The binder covered a surface of helices, strands and loops on a MarR family transcriptional regulator from the Parcubacteria group. That surface mixed arginines with small polar and hydrophobic side chains, and the 73-residue minibinder met it mainly with its second helix. All structures and effects described here came from computation, not from experiment.

Target sequence: MNNLLSFFLLLAKADAIMTRRLSCHGLTFADFMILHYLNEAPEGKMRRIDLAESIGLTASSITRMLIPMEKIGLISRDVNERDARARYASLTPAGKNLLDDATETIKNKIEDMITDQQRNNIPELTKTLSSIIH

Starting binder: SIIIITIITIRIITKTTRVIELRRQRRQLQQQEEEQEGHLTEEQREQFRIEREALDDEILQNEEQIEKLLRLL

Mutations always refer to the binder. Each variant was built on, and compared with, the baseline, meaning the best design up to that point.

## Variant 1

In R23H+E46D+A54V+E64N, binder Arg23 had lain near the target's like-charged Arg85. Glu46 had paired with target Lys71, Ala54 had rested on target Ser60, Thr63 and Arg64, and Glu64 had met target Arg47 and Ile49. Computed binding went down sharply. No reliable complex emerged, perhaps because shortening one acid and neutralizing another weakened their salt bridges.

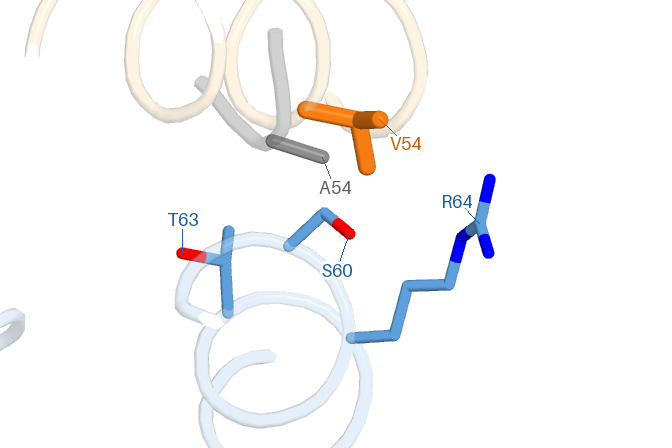
A54V by target Ser60, Thr63 and Arg64, with the old side chain gray, the new one orange and the target's residues blue. These views use one predicted model apiece and draw its polar contacts as dashes; the discussion ignores those that don't recur across predictions.

## Variant 2

Of the binder residues changed in I3L+L40M+I50T, only Ile50 had touched the target consistently, at Arg64 and Ile67. The variant underperformed in silico. Thr50 kept only the Ile67 contact, and binder Glu58 lost its hydrogen bonds to the backbone of target Ala59 and Ser60, suggesting a looser fit.

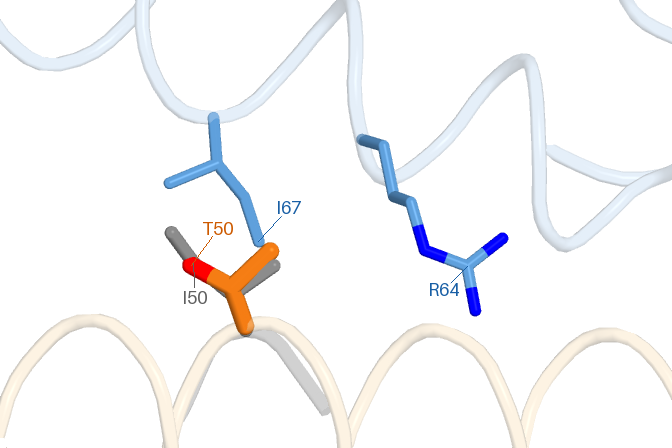
I50T by target Arg64 and Ile67.

## Variant 3

I13R+D56E+K68R changed binder Ile13, outside the interface, Asp56, paired with target Arg87, and Lys68, which grazed target Glu53. Predicted affinity rose, and all three mutations entered the baseline. Glu56 preserved its pairing, while Arg68 formed a salt bridge with target Glu53. Arginine's reach and broad charged group may explain the gain, although that mutation was not tested alone.

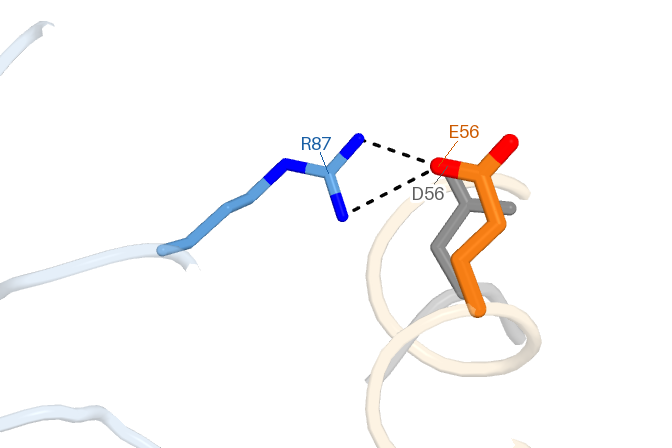
D56E by target Arg87.

## Variant 4

Before I50M+E56H+E58Q+I59F, binder Ile50 had touched target Ile67, Glu56 had paired with target Arg87, Glu58 had hydrogen-bonded to target Ala59 and Ser60, and Ile59 had brushed target Arg85. The set was predicted to destabilize the complex severely. Its placement was uncertain, and removing two acids opposite a basic surface was a plausible cause.

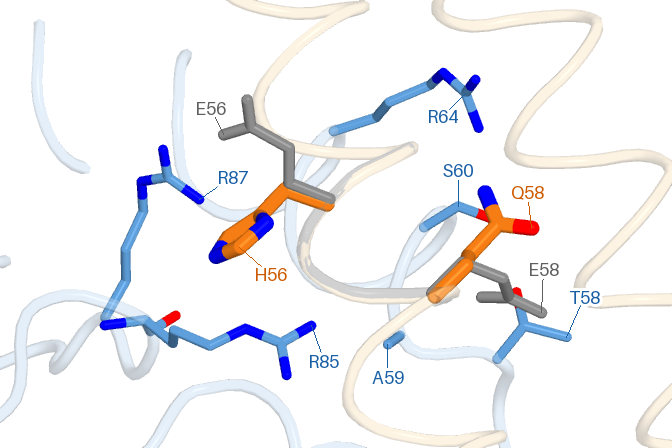
E58Q and E56H overlaid on the baseline pose, near target Ala59, Ser60 and Arg87.

## Variant 5

R49E+E51A+A54I+L60E replaced binder Arg49, near target Arg77; Glu51, paired with target Arg64; Ala54, against target Ser60, Thr63 and Arg64; and Leu60, against target Ile49, Arg85 and Ala86. Predicted affinity fell steeply. No dependable binding geometry was found. Crowding at position 54, or a charge replacing leucine's hydrophobic contact, could have contributed.

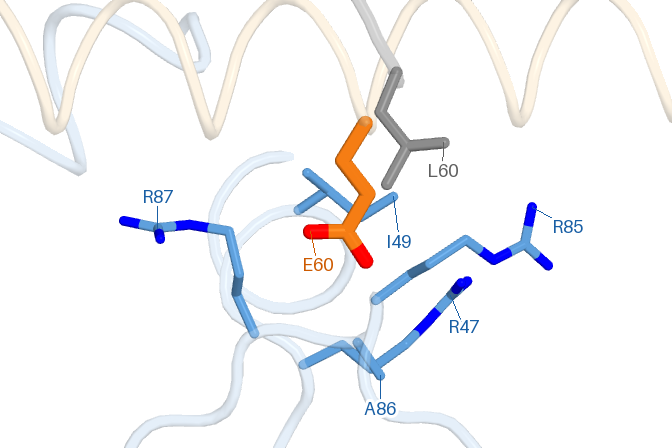
L60E by target Ile49, Arg85 and Ala86.

## Variant 6

E53A+E56Y+D57G removed three binder acids that had all paired with target Arg87. Glu53 had also reached target Arg48 and Arg77, and Asp57 target Arg48 and Thr63. This was predicted to be highly damaging. The model could not settle the binder, probably because the arginine cluster lost its partners. Glycine also tends to weaken helices.

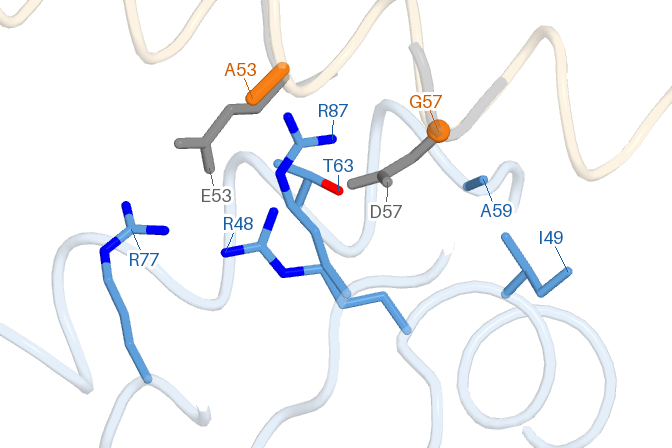
E53A and D57G overlaid on the baseline pose, near target Arg48, Arg77 and Arg87.

## Variant 7

In I8T+A54V+E64D, binder Ile8 had no lasting contact, Ala54 had faced target Ser60, Thr63 and Arg64, and Glu64 target Arg47 and Ile49. Computed binding went down. Both new interface residues kept those partners, but binder Leu60 shifted from target Ile49 toward Arg87, and binder Glu67 paired with target Arg85. A bulkier valine or shorter acid may have nudged the helix.

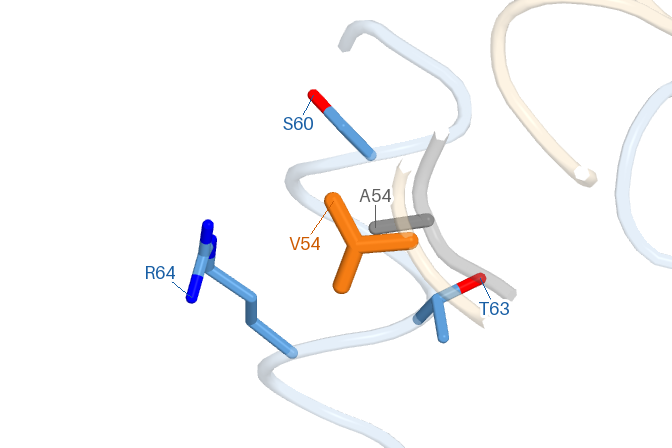
A54V by target Ser60, Thr63 and Arg64.

## Variant 8

R49P+E51V+E58K+Q61Y altered binder Arg49, near target Arg77; Glu51, paired with target Arg64; Glu58, bonded to target Ala59 and Ser60; and Gln61, against target Ile49 and Ala59. The variant badly underperformed in silico, with no trustworthy placement. Proline could have disrupted the helix, and lysine brought positive charge toward an already basic surface.

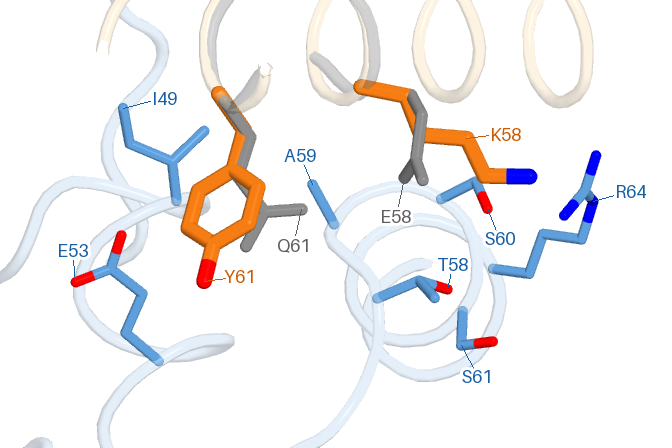
Q61Y and E58K overlaid on the baseline pose, near target Ile49, Ala59 and Ser60.

## Variant 9

I2N+I7Q+R49E+I50T changed binder Ile2 and Ile7, both outside the interface, Arg49, near target Arg77, and Ile50, against target Ile67. The combination was predicted to stabilize the complex and became the baseline. Thr50 still touched Ile67, while Glu49 had no consistent partner. Relief of arginine–arginine repulsion may have outweighed binder Glu53 losing its salt bridge to target Arg87. Both I50T and R49E had appeared in poorer variants, so their context mattered.

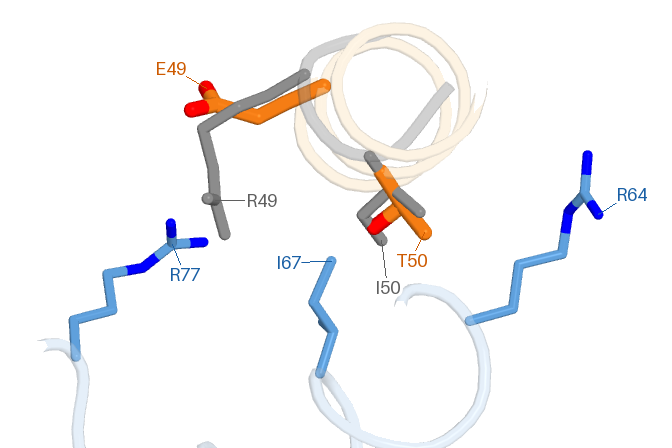
I50T and R49E by target Arg64, Ile67 and Arg77.

## Variant 10

T50I+A54I+Q61E affected binder Thr50, against target Ile67; Ala54, against target Ser60, Thr63 and Arg64; and Gln61, against target Ile49 and Ala59. Predicted affinity dropped greatly. Glu61 held Ala59 but lost Ile49. Despite new pairings elsewhere, binder Glu51 and Glu56 lost their salt bridges, and binder Glu64 approached the target's like-charged Asp50. The larger residue at 54 may have displaced the helix.

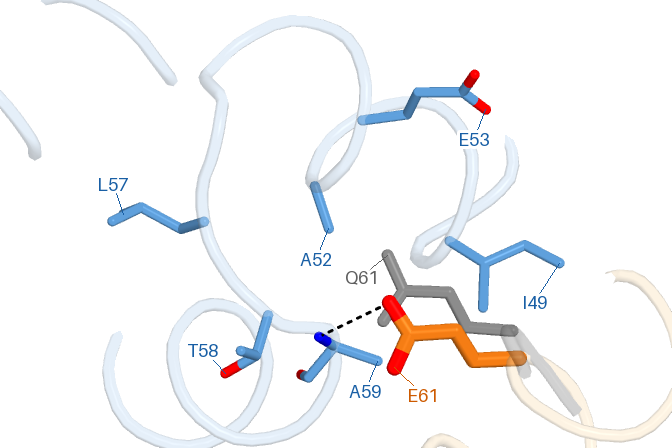
Q61E by target Ile49 and Ala59.

## Variant 11

D57G+E63K+E64A+R68N replaced binder residues that had formed salt bridges with the target: Asp57 with Arg48 and Arg87, Glu63 with Arg85, Glu64 with Arg47, and Arg68 with Glu53. A large destabilization of the complex was predicted. No convincing arrangement remained, presumably because charge complementarity was lost along much of the helix.

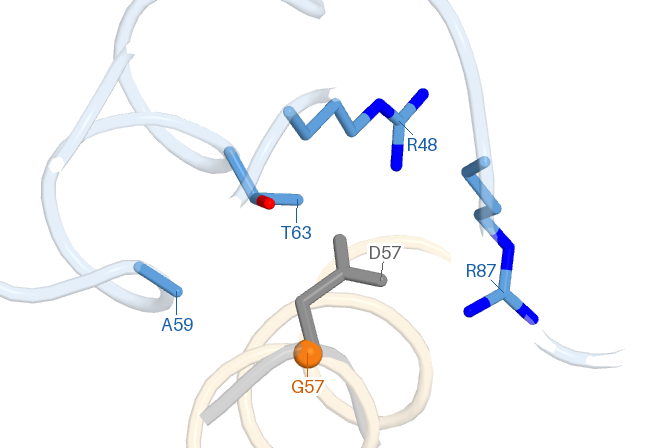
D57G overlaid on the baseline pose, near target Arg48, Thr63 and Arg87.

## Variant 12

Before T50D+A54N+L60W, binder Thr50 had contacted target Ile67, Ala54 target Ser60, Thr63 and Arg64, and Leu60 target Ile49, Arg85 and Ala86. Computed binding plunged. The binder's position was unresolved, but a charge beside isoleucine and added bulk at two close-fitting sites were possible liabilities.

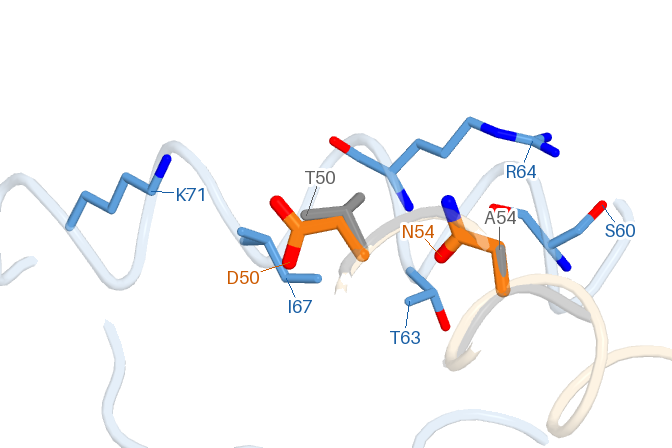
A54N and T50D overlaid on the baseline pose, near target Thr63, Arg64 and Ile67.

## Variant 13

E51Q+E53D+L60I changed binder Glu51, paired with target Arg64; Glu53, paired with target Arg48 and Arg77; and Leu60, against target Ile49, Arg85 and Ala86. These conservative mutations were predicted to be very damaging. Gln51 lost its partner, Asp53 switched its pairing to target Arg87, and Ile60 touched only target Ala84 and Arg85. Charge, reach and branching all appeared to matter.

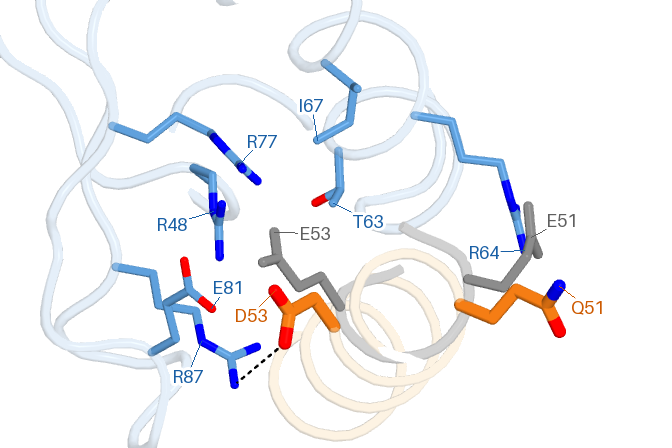
E53D and E51Q by target Arg48, Arg64, Arg77 and Arg87.

## Variant 14

In E46D+E53W+E56Q+L60W, the binder's acids had paired with the target: Glu46 with Lys71, Glu53 with Arg48 and Arg77, and Glu56 with Arg87. Binder Leu60 had covered target Ile49, Arg85 and Ala86. The variant fell far behind in silico. Asp46 kept its salt bridge, Gln56 disengaged, and both tryptophans lay against Arg87. Aromatic contact apparently could not replace the lost charge pairs.

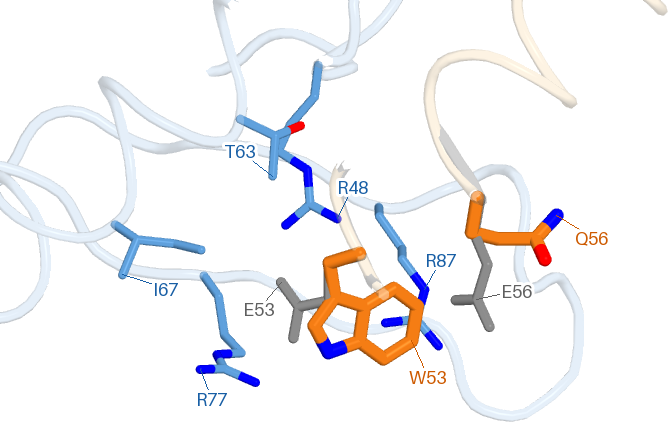
E53W and E56Q by target Arg48, Arg77 and Arg87.

## Variant 15

E53K+D57E+Q61E altered binder Glu53 and Asp57, which had shared the cluster of target Arg48, Arg77 and Arg87, and Gln61, which had met target Ile49 and Ala59. Predicted affinity fell drastically. No credible complex was modelled, and repulsion between the new lysine and those arginines was the likeliest explanation.

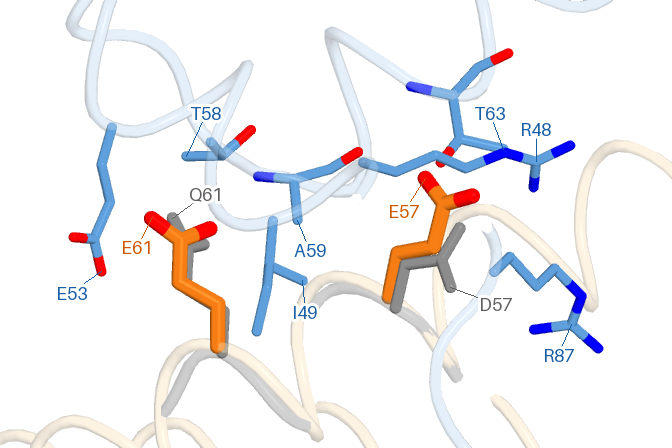
Q61E and D57E overlaid on the baseline pose, near target Arg48, Ile49, Ala59 and Arg87.

## Variant 16

Before E58M+E64M+R68K, binder Glu58 had touched target Thr58 and hydrogen-bonded to target Ser60. Binder Glu64 and Arg68 had paired with target Arg47 and Glu53, respectively. Computed binding went down heavily, leaving the binder without a well-defined position. Methionine probably could not stand in for the acids' polar interactions.

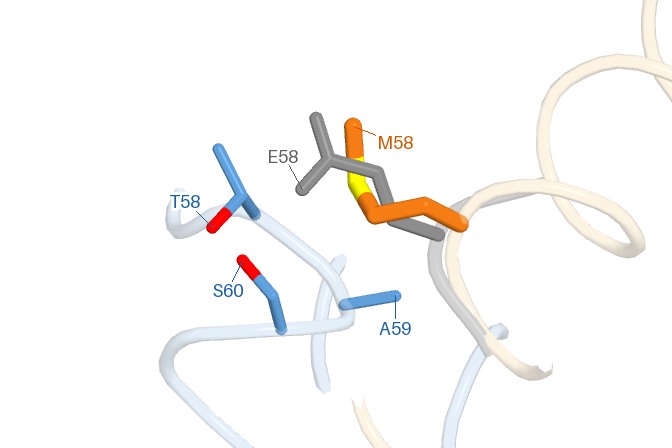
E58M by target Thr58, Ala59 and Ser60.

## Variant 17

T50Y+E53D+E56Q replaced binder Thr50, against target Ile67; Glu53, paired with target Arg48 and Arg77; and Glu56, paired with target Arg87. The mutations were predicted to destabilize the complex strongly. Tyr50 added contact with target Lys71, but Gln56 merely leaned on Arg87, and binder Glu63 lost target Arg85. Asp53 paired with Arg77 and Arg87 and again missed Arg48, suggesting insufficient reach.

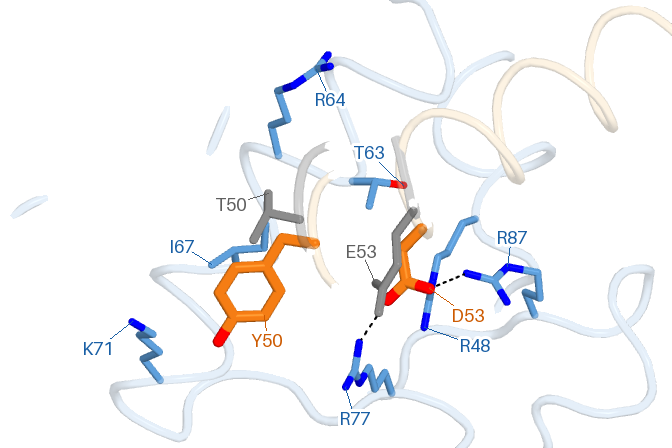
E53D and T50Y by target Arg48, Ile67, Lys71, Arg77 and Arg87.

## Variant 18

T50R+E51Y+I59E+Q61W changed binder Thr50, against target Ile67; Glu51, paired with target Arg64; Ile59, grazing target Arg85; and Gln61, against target Ile49 and Ala59. The variant underperformed by a wide margin in silico. Trp61 traded the backbone hydrogen bond to Ala59 for one to target Glu53. Both Tyr51 and binder Ala54 lost Arg64, and binder Arg52 neared target Arg87, so poorer charge matching probably contributed.

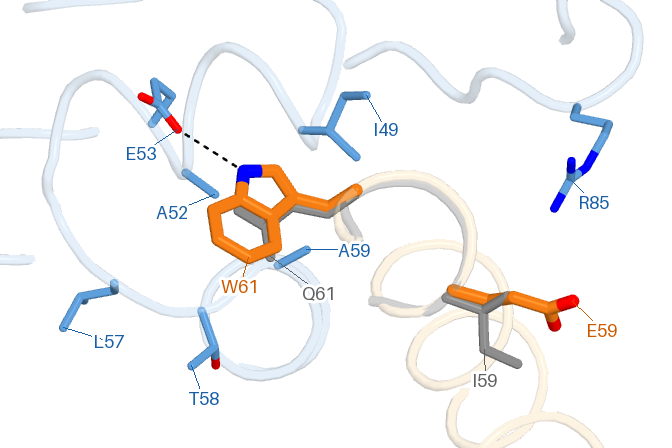
Q61W and I59E by target Ile49, Glu53, Ala59 and Arg85.

## The final design

Variant 9 was the best overall. It carried I2N+I7Q+I13R+R49E+I50T+D56E+K68R, outperformed the starting binder in silico, and had a confidently modelled interface.

Final binder: SNIIITQITIRIRTKTTRVIELRRQRRQLQQQEEEQEGHLTEEQREQFETEREALEDEILQNEEQIERLLRLL

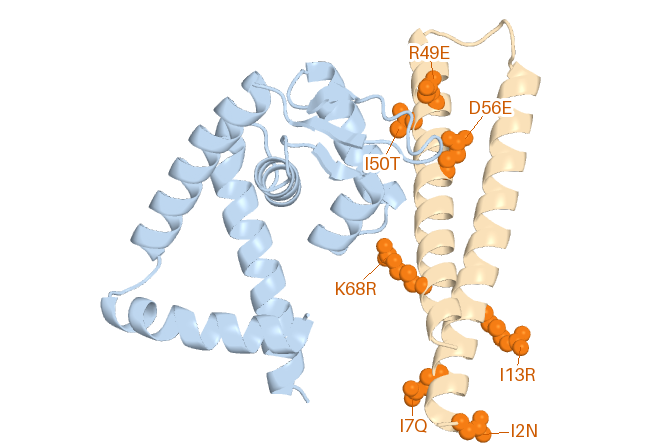
The final complex, with the target pale blue, the binder pale orange and side chains differing from the start as orange spheres.

## What the target wanted

Because mutations always came in groups, preferences at single positions remained inferences. The predictions favored an acidic helix face, centered on binder Glu53, Glu56 and Asp57 against target Arg48, Arg77 and Arg87. Binder Glu46, Glu51, Glu63 and Glu64 extended it to target Lys71, Arg64, Arg85 and Arg47, respectively, while binder Arg68 complemented target Glu53.

Among these charges, the predictions favored a small alanine at binder position 54, leucine at 60 against target Ile49, and threonine or isoleucine at 50 against target Ile67. They also favored retaining binder Glu58 and Gln61 for hydrogen bonds to target Ser60 and Ala59.

The predictions argued against neutralizing or reversing the acids, shortening binder Glu53, enlarging binder Ala54, and placing positive charge beside the target's arginines. Aromatic residues, glycine and proline in the binding helix appeared only in variants with much lower predicted affinity.